The target is a ribosomal-protein-alanine acetyltransferase from the Terrabacteria group.

Target sequence: MNYPIAALPQLETDRIILREISQDDALGMFNYAKRENVGPKAGWPPHEQIEQTSEIIKNMQESMLTETNIGVWAIVHKDDQKMIGTVGLHRLDQKKECVELGYVLSPDYCGQGLMKEACTTLIRWCFEDLQLYRLECGHFEFNTQSKRVIEKLGFRFEGISRKKVVLLDGSRCDLYNYSILKPEYNSKKLPW

Starting nanobody, numbered sequentially rather than by an antibody scheme: DVQLVESGGGLVQPGGSLRLSCAASGRGANLNTAGWFRQAPGKEREFVVAIRGGNTFHDAVSLEGRFTISRDNAKNTVYLQINSLRPEDTAVYYCASGPLGPFPGTIMEDDFDYWGQGTLVTVSS

Predicted starting complex, target first:
């Protein structure tokens, strides 16, 4: 794979720009991250104060472009000039040429195909420029919305990691695992 | 490269206490996700306690309050305070760290990128 790299690329589609996350995104992120119907499905509590959001962005910036992590793009809606979510690549395994896709989108922008548009653009970069062999994605057992996104992106189900995830209350949940392989991408078998 | 170095293990009497330390160093070192695991002789490695995103996570066994994790960001060090030690606490204790990640309200072993060599805690029987 073509890693390390000096910077995250800026990527662009018809309706959105993907660019490196920055502290200027704190307000836009807080506006969706404070909502009860965003974080808990993906395993994090609603943000209570913007300072929490700023600290999370700082941590994303500090973890960027390391041996084990690539980083986070802000999703910017072109027409509204608004930061509306993130897509990211994490748990990089350079020997296996593997990384995991993560994402979140403001509820105000759901149902418009924007997450698929953002993710497909990043997936192309992963296989064409970064030269991955394997892209992973997963969801917790109770996150059926994420399941639908993963399936629409053409990920293949691989199985369930039983009770692998420890939650804040000390309980455990299952993790559903999916992947896309380079041969599948190159053969144009994906639904997009 | 990131390195984690545990210290503070040793031989203790039942009912005693130990404080384990884990110092992180190297480029890209961070303790946004930091935790302790242990492996008793003949058993699989198991989760004990972690900090992630200002939240503390405990395994069911560690919920008794005998295990307290803390972090000193100025020293880039995470600690495990173990109180009321029992013979069944005898194990090699491993420090682990990783980035905050997208799911800071959960914890799993895959969240940890780097692992120390371990420090042995022996509780006399």
């Amino acid at each position: 794979m073509n890693y390390p790299i000096a910077a995250l690329p800026q990527l662009e589609t018809d309706r959105i720009i993907l660019r490196e996350i920055s502290q200027d995104d704190a307000l836009g992120m807080f506006n969706y991250a404070k909502r009860e119907n965003v974080g808990p499905k993906a395993g994090w509590p609603p943000h209570e104060q913007i300072e929490q959001t700023s600290e999370i962005i700082k941590n994303m910036q500090e973890s960027m472009l390391t041996e084990t992590n690539i980083g986070v793009w802000a999703i910017v809606h072109k027409d509204d000039q608004k930061m509306i979510g993130t897509v990211g690549l994490h748990r990089l395994d350079q020997k296996k040429e593997c990384v995991e896709l993560g994402y979140v989108l403001s509820p105000d922008y759901c149902g418009q195909g924007l997450m698929k548009e953002a993710c497909t653009t990043l997936i192309r970069w992963c296989f064409e420029d970064l030269q991955l062999y394997r892209l992973e994605c997963g969801h917790f057992e109770f996150n059926t919305q994420s399941k639908r996104v993963i399936e629409k992106l053409g990920f293949r189900f691989e199985g369930i990691s039983r009770k692998k995830v420890v939650l804040l209350d000390g309980s455990r949940c299952d993790l559903y695992n999916y992947s896309i392989l380079k041969p599948e991408y190159n053969s144009k078998k994906l639904p997009w | 490269d990131v390195q984690l170095v545990e210290s503070g293990g040793g031989l203790v009497q039942p009912g005693g206490s130990l404080r384990l330390s884990c110092a992180a160093s190297g480029r890209g070192a961070n303790l946004n996700t930091a935790g302790w695991f242990r492996q008793a002789p003949g058993k699989e490695r198991e989760f004990v306690v972690a900090i992630r995103g200002g939240n503390t996570f405990h395994d069911a066994v560690s919920l008794e309050g005998r295990f307290t994790i803390s972090r000193d960001n100025a020293k880039n060090t995470v600690y495990l305070q173990i109180n009321s030690l029992r013979p069944e606490d005898t194990a090699v204790y491993y420090c682990a760290s990783g980035p905050l990640g997208p799911f800071p309200g959960t914890i799993m072993e895959d969240d940890f990128d780097y692992w120390g060599q371990g420090t042995l805690v022996t509780v006399s029987s």

All structures and effects on binding described here are computed, not measured.

## Trial 1: P102I + D111N

In the binder's CDR3, P102 rests on target H90 and D111 forms a salt bridge with target R91. The double mutant scores below the starting design, which remains the baseline. I102 lies against target G88 and G102 instead, and N111 has no stable partner. Losing the charge pair is a plausible cost, though either mutation could be responsible.

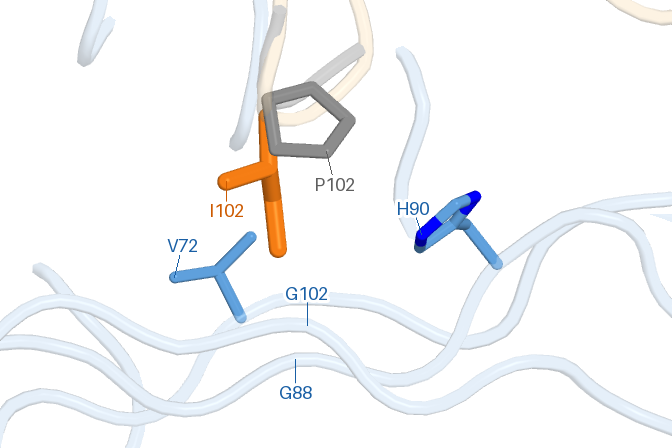
P102I near target G88, H90 and G102, with the old side chain gray, the new one orange and target residues blue. In every panel, a dashed line is a polar contact in that particular model; the description keeps to bonds found in a majority of the models.

## Trial 2: N32Y + G105I

N32 in CDR1 touches target N59, while G105 in CDR3 shares a backbone hydrogen bond with target G43. Predicted affinity falls. Y32 spreads across target E55, I56 and N59, but I105 loses the bond, and its neighbours release target F140 and W44. Disturbing CDR3 may outweigh the tyrosine's wider reach.

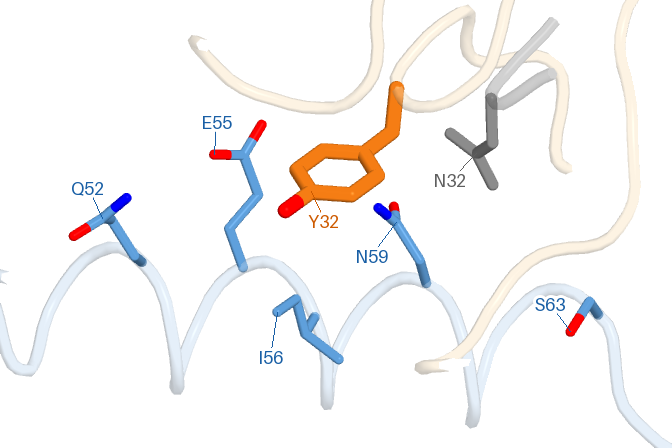
N32Y beside target E55, I56 and N59.

## Trial 3: D59W + Y114H

D59 in CDR2 pairs with the positive charge of target R172, and binder Y114 leans on target T68. This variant comes out behind in the prediction. W59 covers target V166 and R172, while H114 has no lasting contact. Aromatic packing may be a poor exchange for a salt bridge.

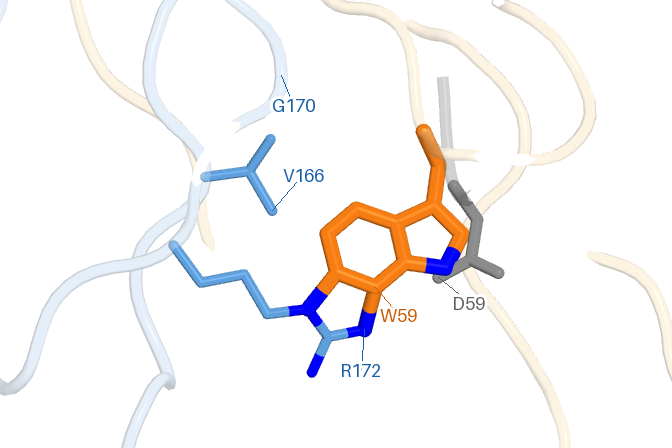
D59W with target V166, G170 and R172.

## Trial 4: F57K + I107L

Binder F57 sits against target L167 and L168, and binder I107 holds target V166 through both packing and a backbone hydrogen bond. Predicted affinity falls sharply. No reliable binding geometry emerges, so the new contacts are unknown. A charged lysine would be expected to suit the two leucines poorly, but I107L may contribute too.

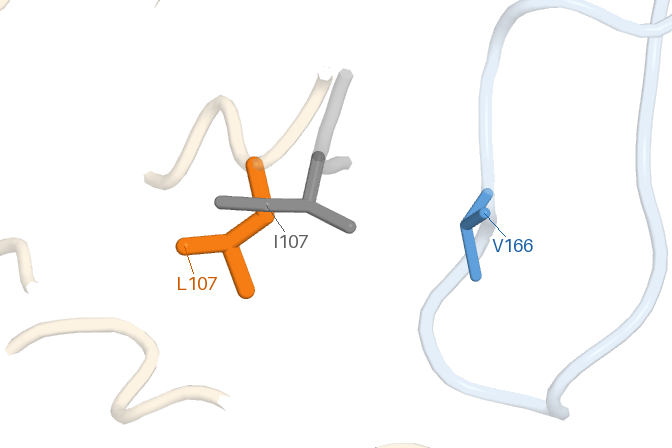
I107L beside target V166, with the variant superimposed on the earlier design's pose.

## Trial 5: N55V + D59S

Both sites lie in CDR2, where N55 touches target L168 and D59 bridges to target R172. The pair scores below the baseline. V55 keeps the leucine contact, whereas S59 finds no steady partner and CDR3 loses some of its packing. The missing negative charge is again a likely factor.

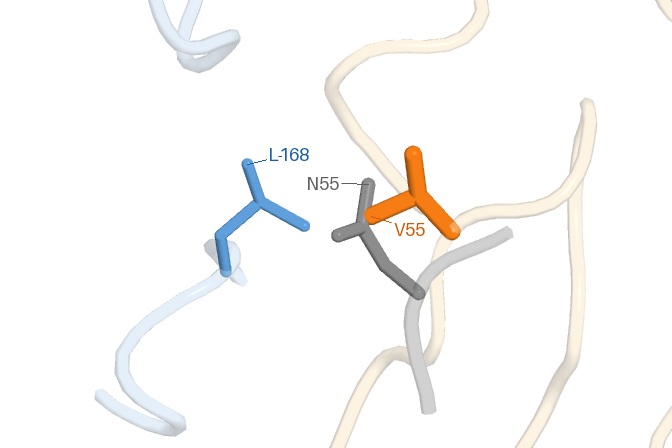
N55V next to target L168.

## Trial 6: F103V + T106D

Binder F103 contacts target A42 and F140. Binder T106 nestles among target G43, F140, V165 and L167, with a backbone hydrogen bond to G43. The mutant comes out far behind in the prediction and cannot be placed on the target with confidence. One likely penalty is burying aspartate's charge in largely nonpolar surroundings.

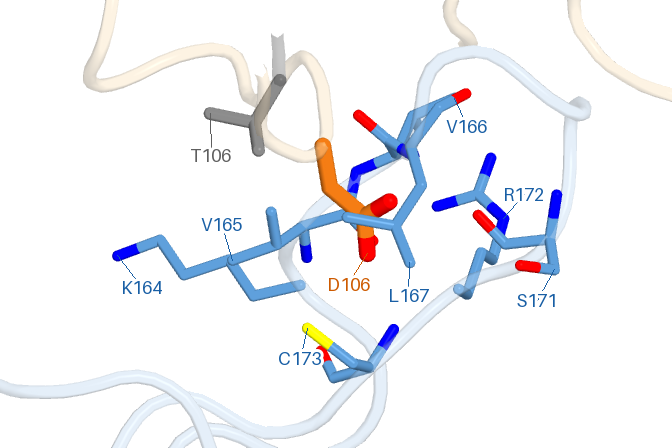
T106D near target V165, V166 and L167, with the variant overlaid on the earlier design's pose.

## Trial 7: F103D + G105R

These mutations replace the binder ring that meets target A42 and F140 and the glycine that bonds to target G43. The result scores far below the baseline. D103 only grazes target A42 and W44, and R105 lies on target W44 and L168 as binder P104 loses W44. This part of the loop may tolerate charge poorly.

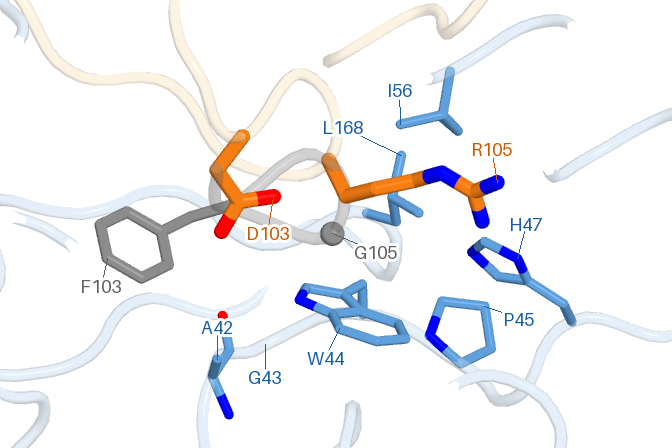
F103D + G105R among target A42, G43, W44 and L168.

## Trial 8: D59L + L100S

Binder D59 supplies the salt bridge to target R172, and L100 in CDR3 lies against target I56 and N59. With both replaced, predicted affinity falls. L59 merely brushes target G170 and R172, and S100 hardly reaches target R91. The design seems to give up a charge pair and nonpolar packing for little in return.

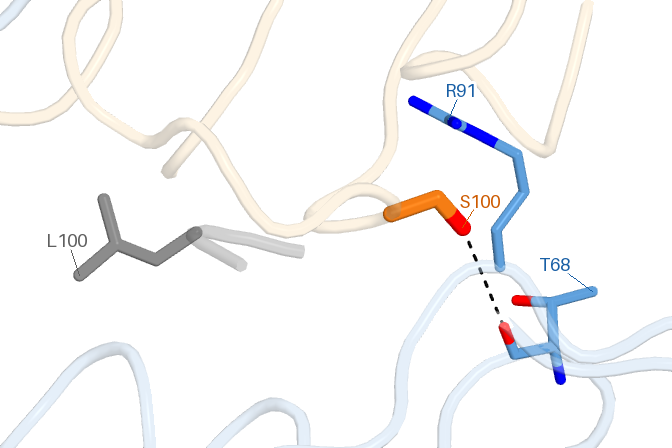
L100S near target T68 and R91, with the old binder superimposed on the new pose.

## Trial 9: F103I

Binder F103, which rests on target A42 and F140, now changes alone. Predicted affinity is essentially unchanged. I103 meets target G102, and binder L100 gains a backbone hydrogen bond to target S63, while the loop loses its packing on target W44 and a bond to target G43. These shifts may cancel, and an aromatic ring appears dispensable. The baseline keeps F103.

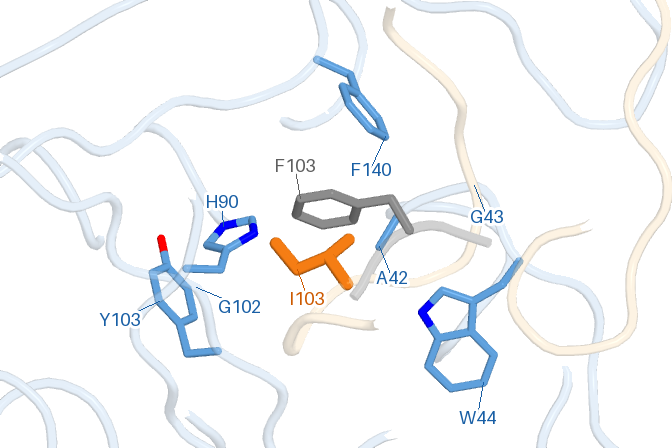
F103I among target A42, W44, G102 and F140.

## Trial 10: P102G + P104W

Two CDR3 prolines are replaced: P102, on target H90, and P104, on target W44. The variant scores above the starting design and becomes the baseline. W104 keeps target W44 and adds M29, I56 and M60, while the new glycine only skims H90. The large indole probably buries more nonpolar surface, perhaps helped by a freer backbone, but the two contributions cannot be separated.

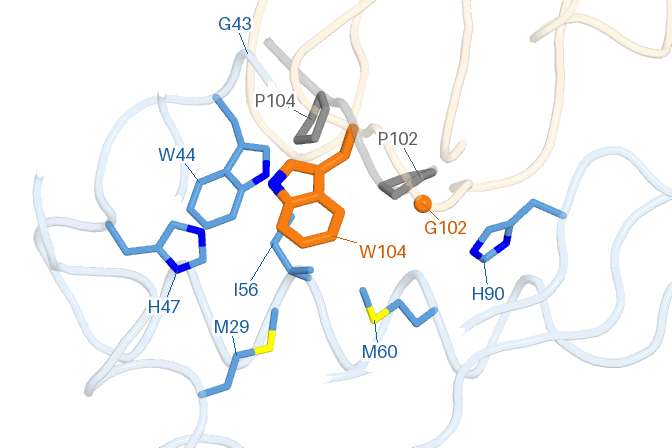
P102G + P104W with target M29, W44, I56, M60 and H90.

## Trial 11: G105N

In the new baseline, binder G105 makes only glancing contact with target G43, W44 and L168. Asparagine comes out behind in the prediction. It hydrogen-bonds to the backbone of target A42 and lies against W44, so the contacts do not explain the decline.

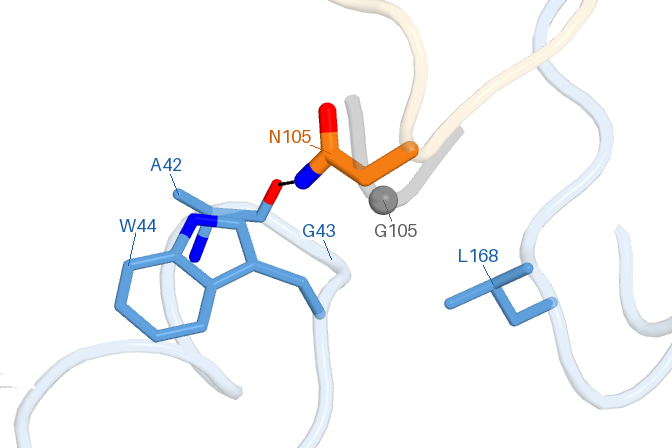
G105N near target A42, G43, W44 and L168.

## Trial 12: G53E + I107L

G53 in CDR2 lightly touches target I56, and binder I107 both bonds to and presses against target V166. Predicted affinity falls steeply. E53 forms a hydrogen bond with target N59, while binder N32 loses its bonds to target N59 and S63. L107 retains the backbone bond without the packing. Crowding near N59 and a looser fit at V166 may both matter.

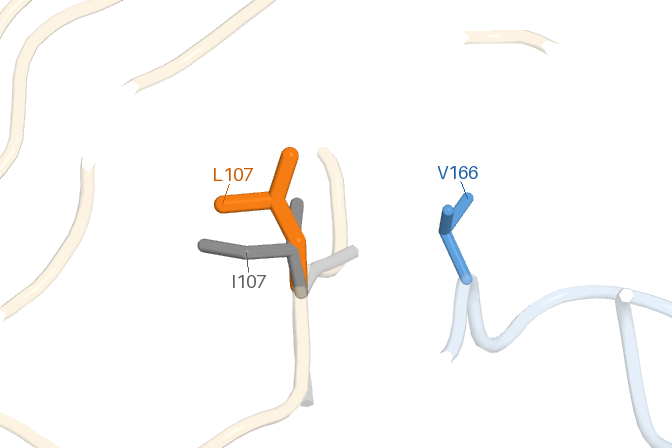
I107L alongside target V166.

## Trial 13: G53L + G101L

Binder G53 and G101 scarcely reach target I56 and H90, respectively. The double leucine variant scores below the baseline. Each leucine settles against that same target residue, but binder N32 again loses its hydrogen bonds, and binder P99 leaves target N69. Filling the space beside these glycines may displace useful contacts nearby.

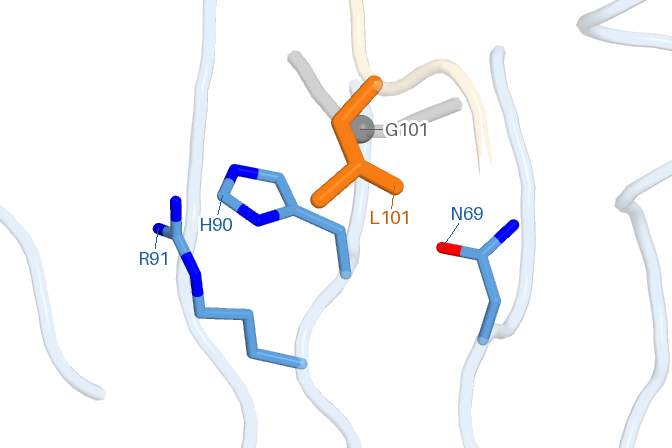
G101L with target N69, H90 and R91.

## Trial 14: G102P + I107L

Proline returns at binder position 102, where glycine skims target H90, and leucine replaces I107 on target V166. The combination comes out behind in the prediction. P102 regains its seat on H90, L107 keeps only the backbone bond, and binder N32 loses its hydrogen bonds. A stiffer loop or leucine's different branching could be the cause.

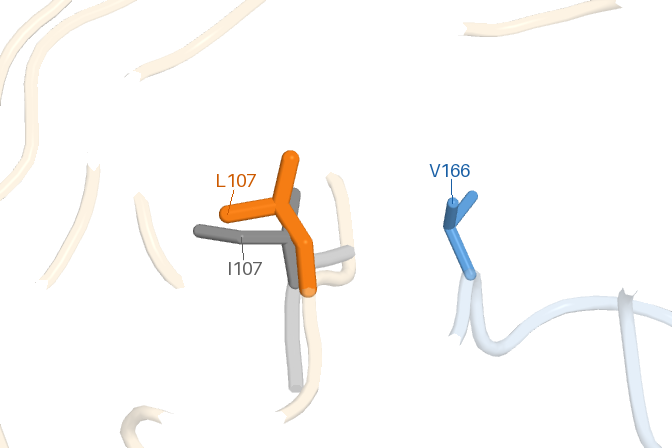
I107L next to target V166.

## Trial 15: I107T + Y114M

Binder I107 lies along target V166, while binder Y114 is now in faint contact with target E67 and T68. Predicted affinity falls. T107 preserves the backbone bond but not the packing, and M114 has no consistent partner. Threonine branches like isoleucine but may be too small or polar here, although its effect is not isolated.

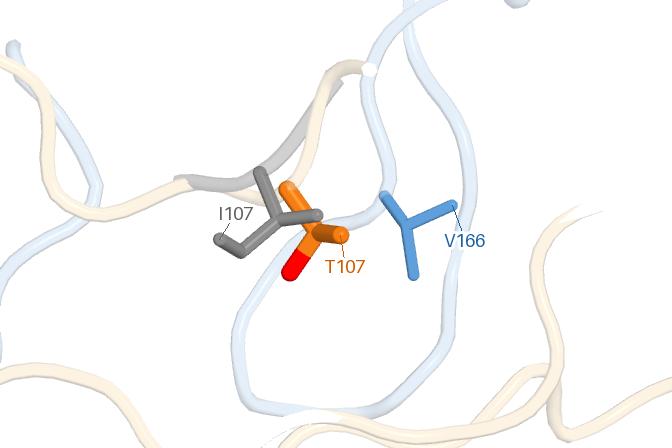
I107T beside target V166.

## Trial 16: T106V

In the current baseline, binder T106 sits against target F140 and V165. Predicted affinity rises, and the mutation joins the baseline. V106 keeps both contacts and reaches target L167, while binder F103 regains target A42 and forms a backbone hydrogen bond with target W44. Exchanging a hydroxyl for a methyl probably suits this nonpolar patch without demanding more room. Binder N32 loses its hydrogen bonds here too, so their loss alone is unlikely to explain earlier declines.

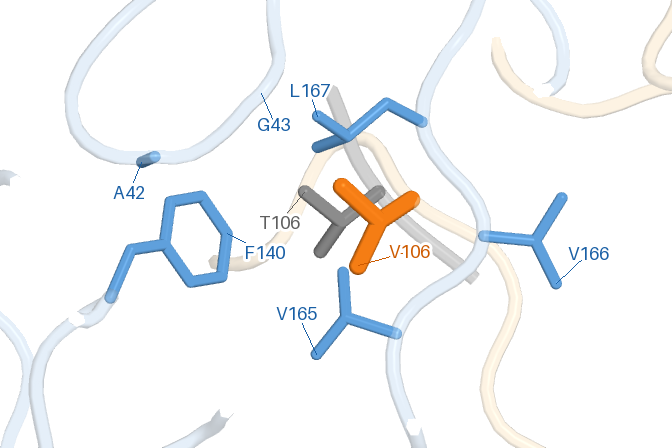
T106V among target F140, V165 and L167.

## Trial 17: G28T + G105N

G28 in CDR1 has no regular contact with the target, and binder G105 now shares a backbone hydrogen bond with target A42. The pair comes out ahead in the prediction and is kept. N105 retains that bond, adds one to the backbone of target G43 and rests on G43 and W44, though binder V106 releases target L167. T28 stays unengaged.

Because G105N alone lowers predicted affinity in trial 11, context appears to matter. The loop carrying V106 may position asparagine better, or T28 may act indirectly.

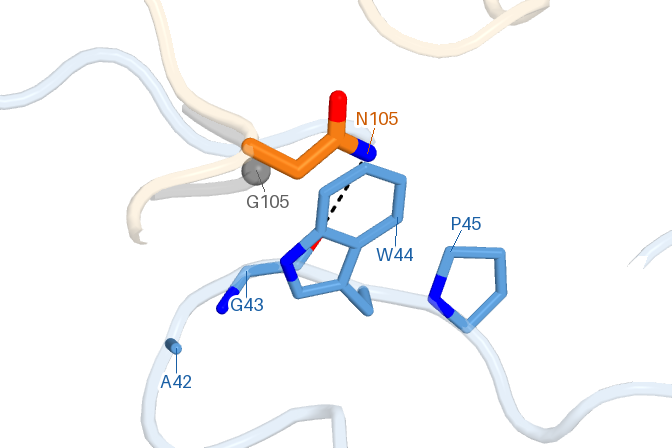
G105N with target A42, G43, W44 and P45.

## The resulting design

The best design carries G28T + P102G + P104W + G105N + T106V. It scores far above the start, and its interface is predicted with confidence.

Final sequence: DVQLVESGGGLVQPGGSLRLSCAASGRTANLNTAGWFRQAPGKEREFVVAIRGGNTFHDAVSLEGRFTISRDNAKNTVYLQINSLRPEDTAVYYCASGPLGGFWNVIMEDDFDYWGQGTLVTVSS

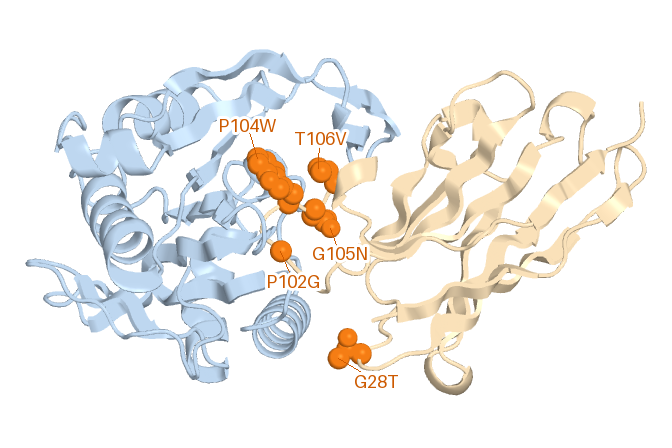
The final complex, with the target pale blue, the binder pale orange and side chains that differ from the start shown as orange spheres.

## What the predictions favor

CDR3 carries most of the modelled interface, and the predictions favor a largely nonpolar centre for it. The clearest preference is valine over threonine at binder position 106, against target F140 and V165. Position 103 accepts phenylalanine or, in the starting design, isoleucine. Tryptophan at 104 is favored together with glycine at 102, though its placement varies: in the final complex it contacts target A42, G138, F140 and L175 and hydrogen-bonds to target E100. Asparagine at 105 bonds to the backbone of target A42 and G43, but is favored only in the design that also has V106 and T28.

Around this centre, the evidence comes from paired mutations. It supports keeping binder I107, whose backbone bonds to target V166, along with nonpolar F57 on target L167 and L168 and binder L100 on target N59 and E62. It also favors acidic side chains at binder positions 59 and 111, facing target R172 and R91. Binder D110 makes a similar, untested salt bridge with target K164.

The predictions argue most strongly against new charges at binder positions 53, 57, 103, 105 and 106, since every large drop includes at least one of them. They also give little support to adding bulk merely to gain contact, as with leucines at 53 and 101 or tryptophan in place of D59.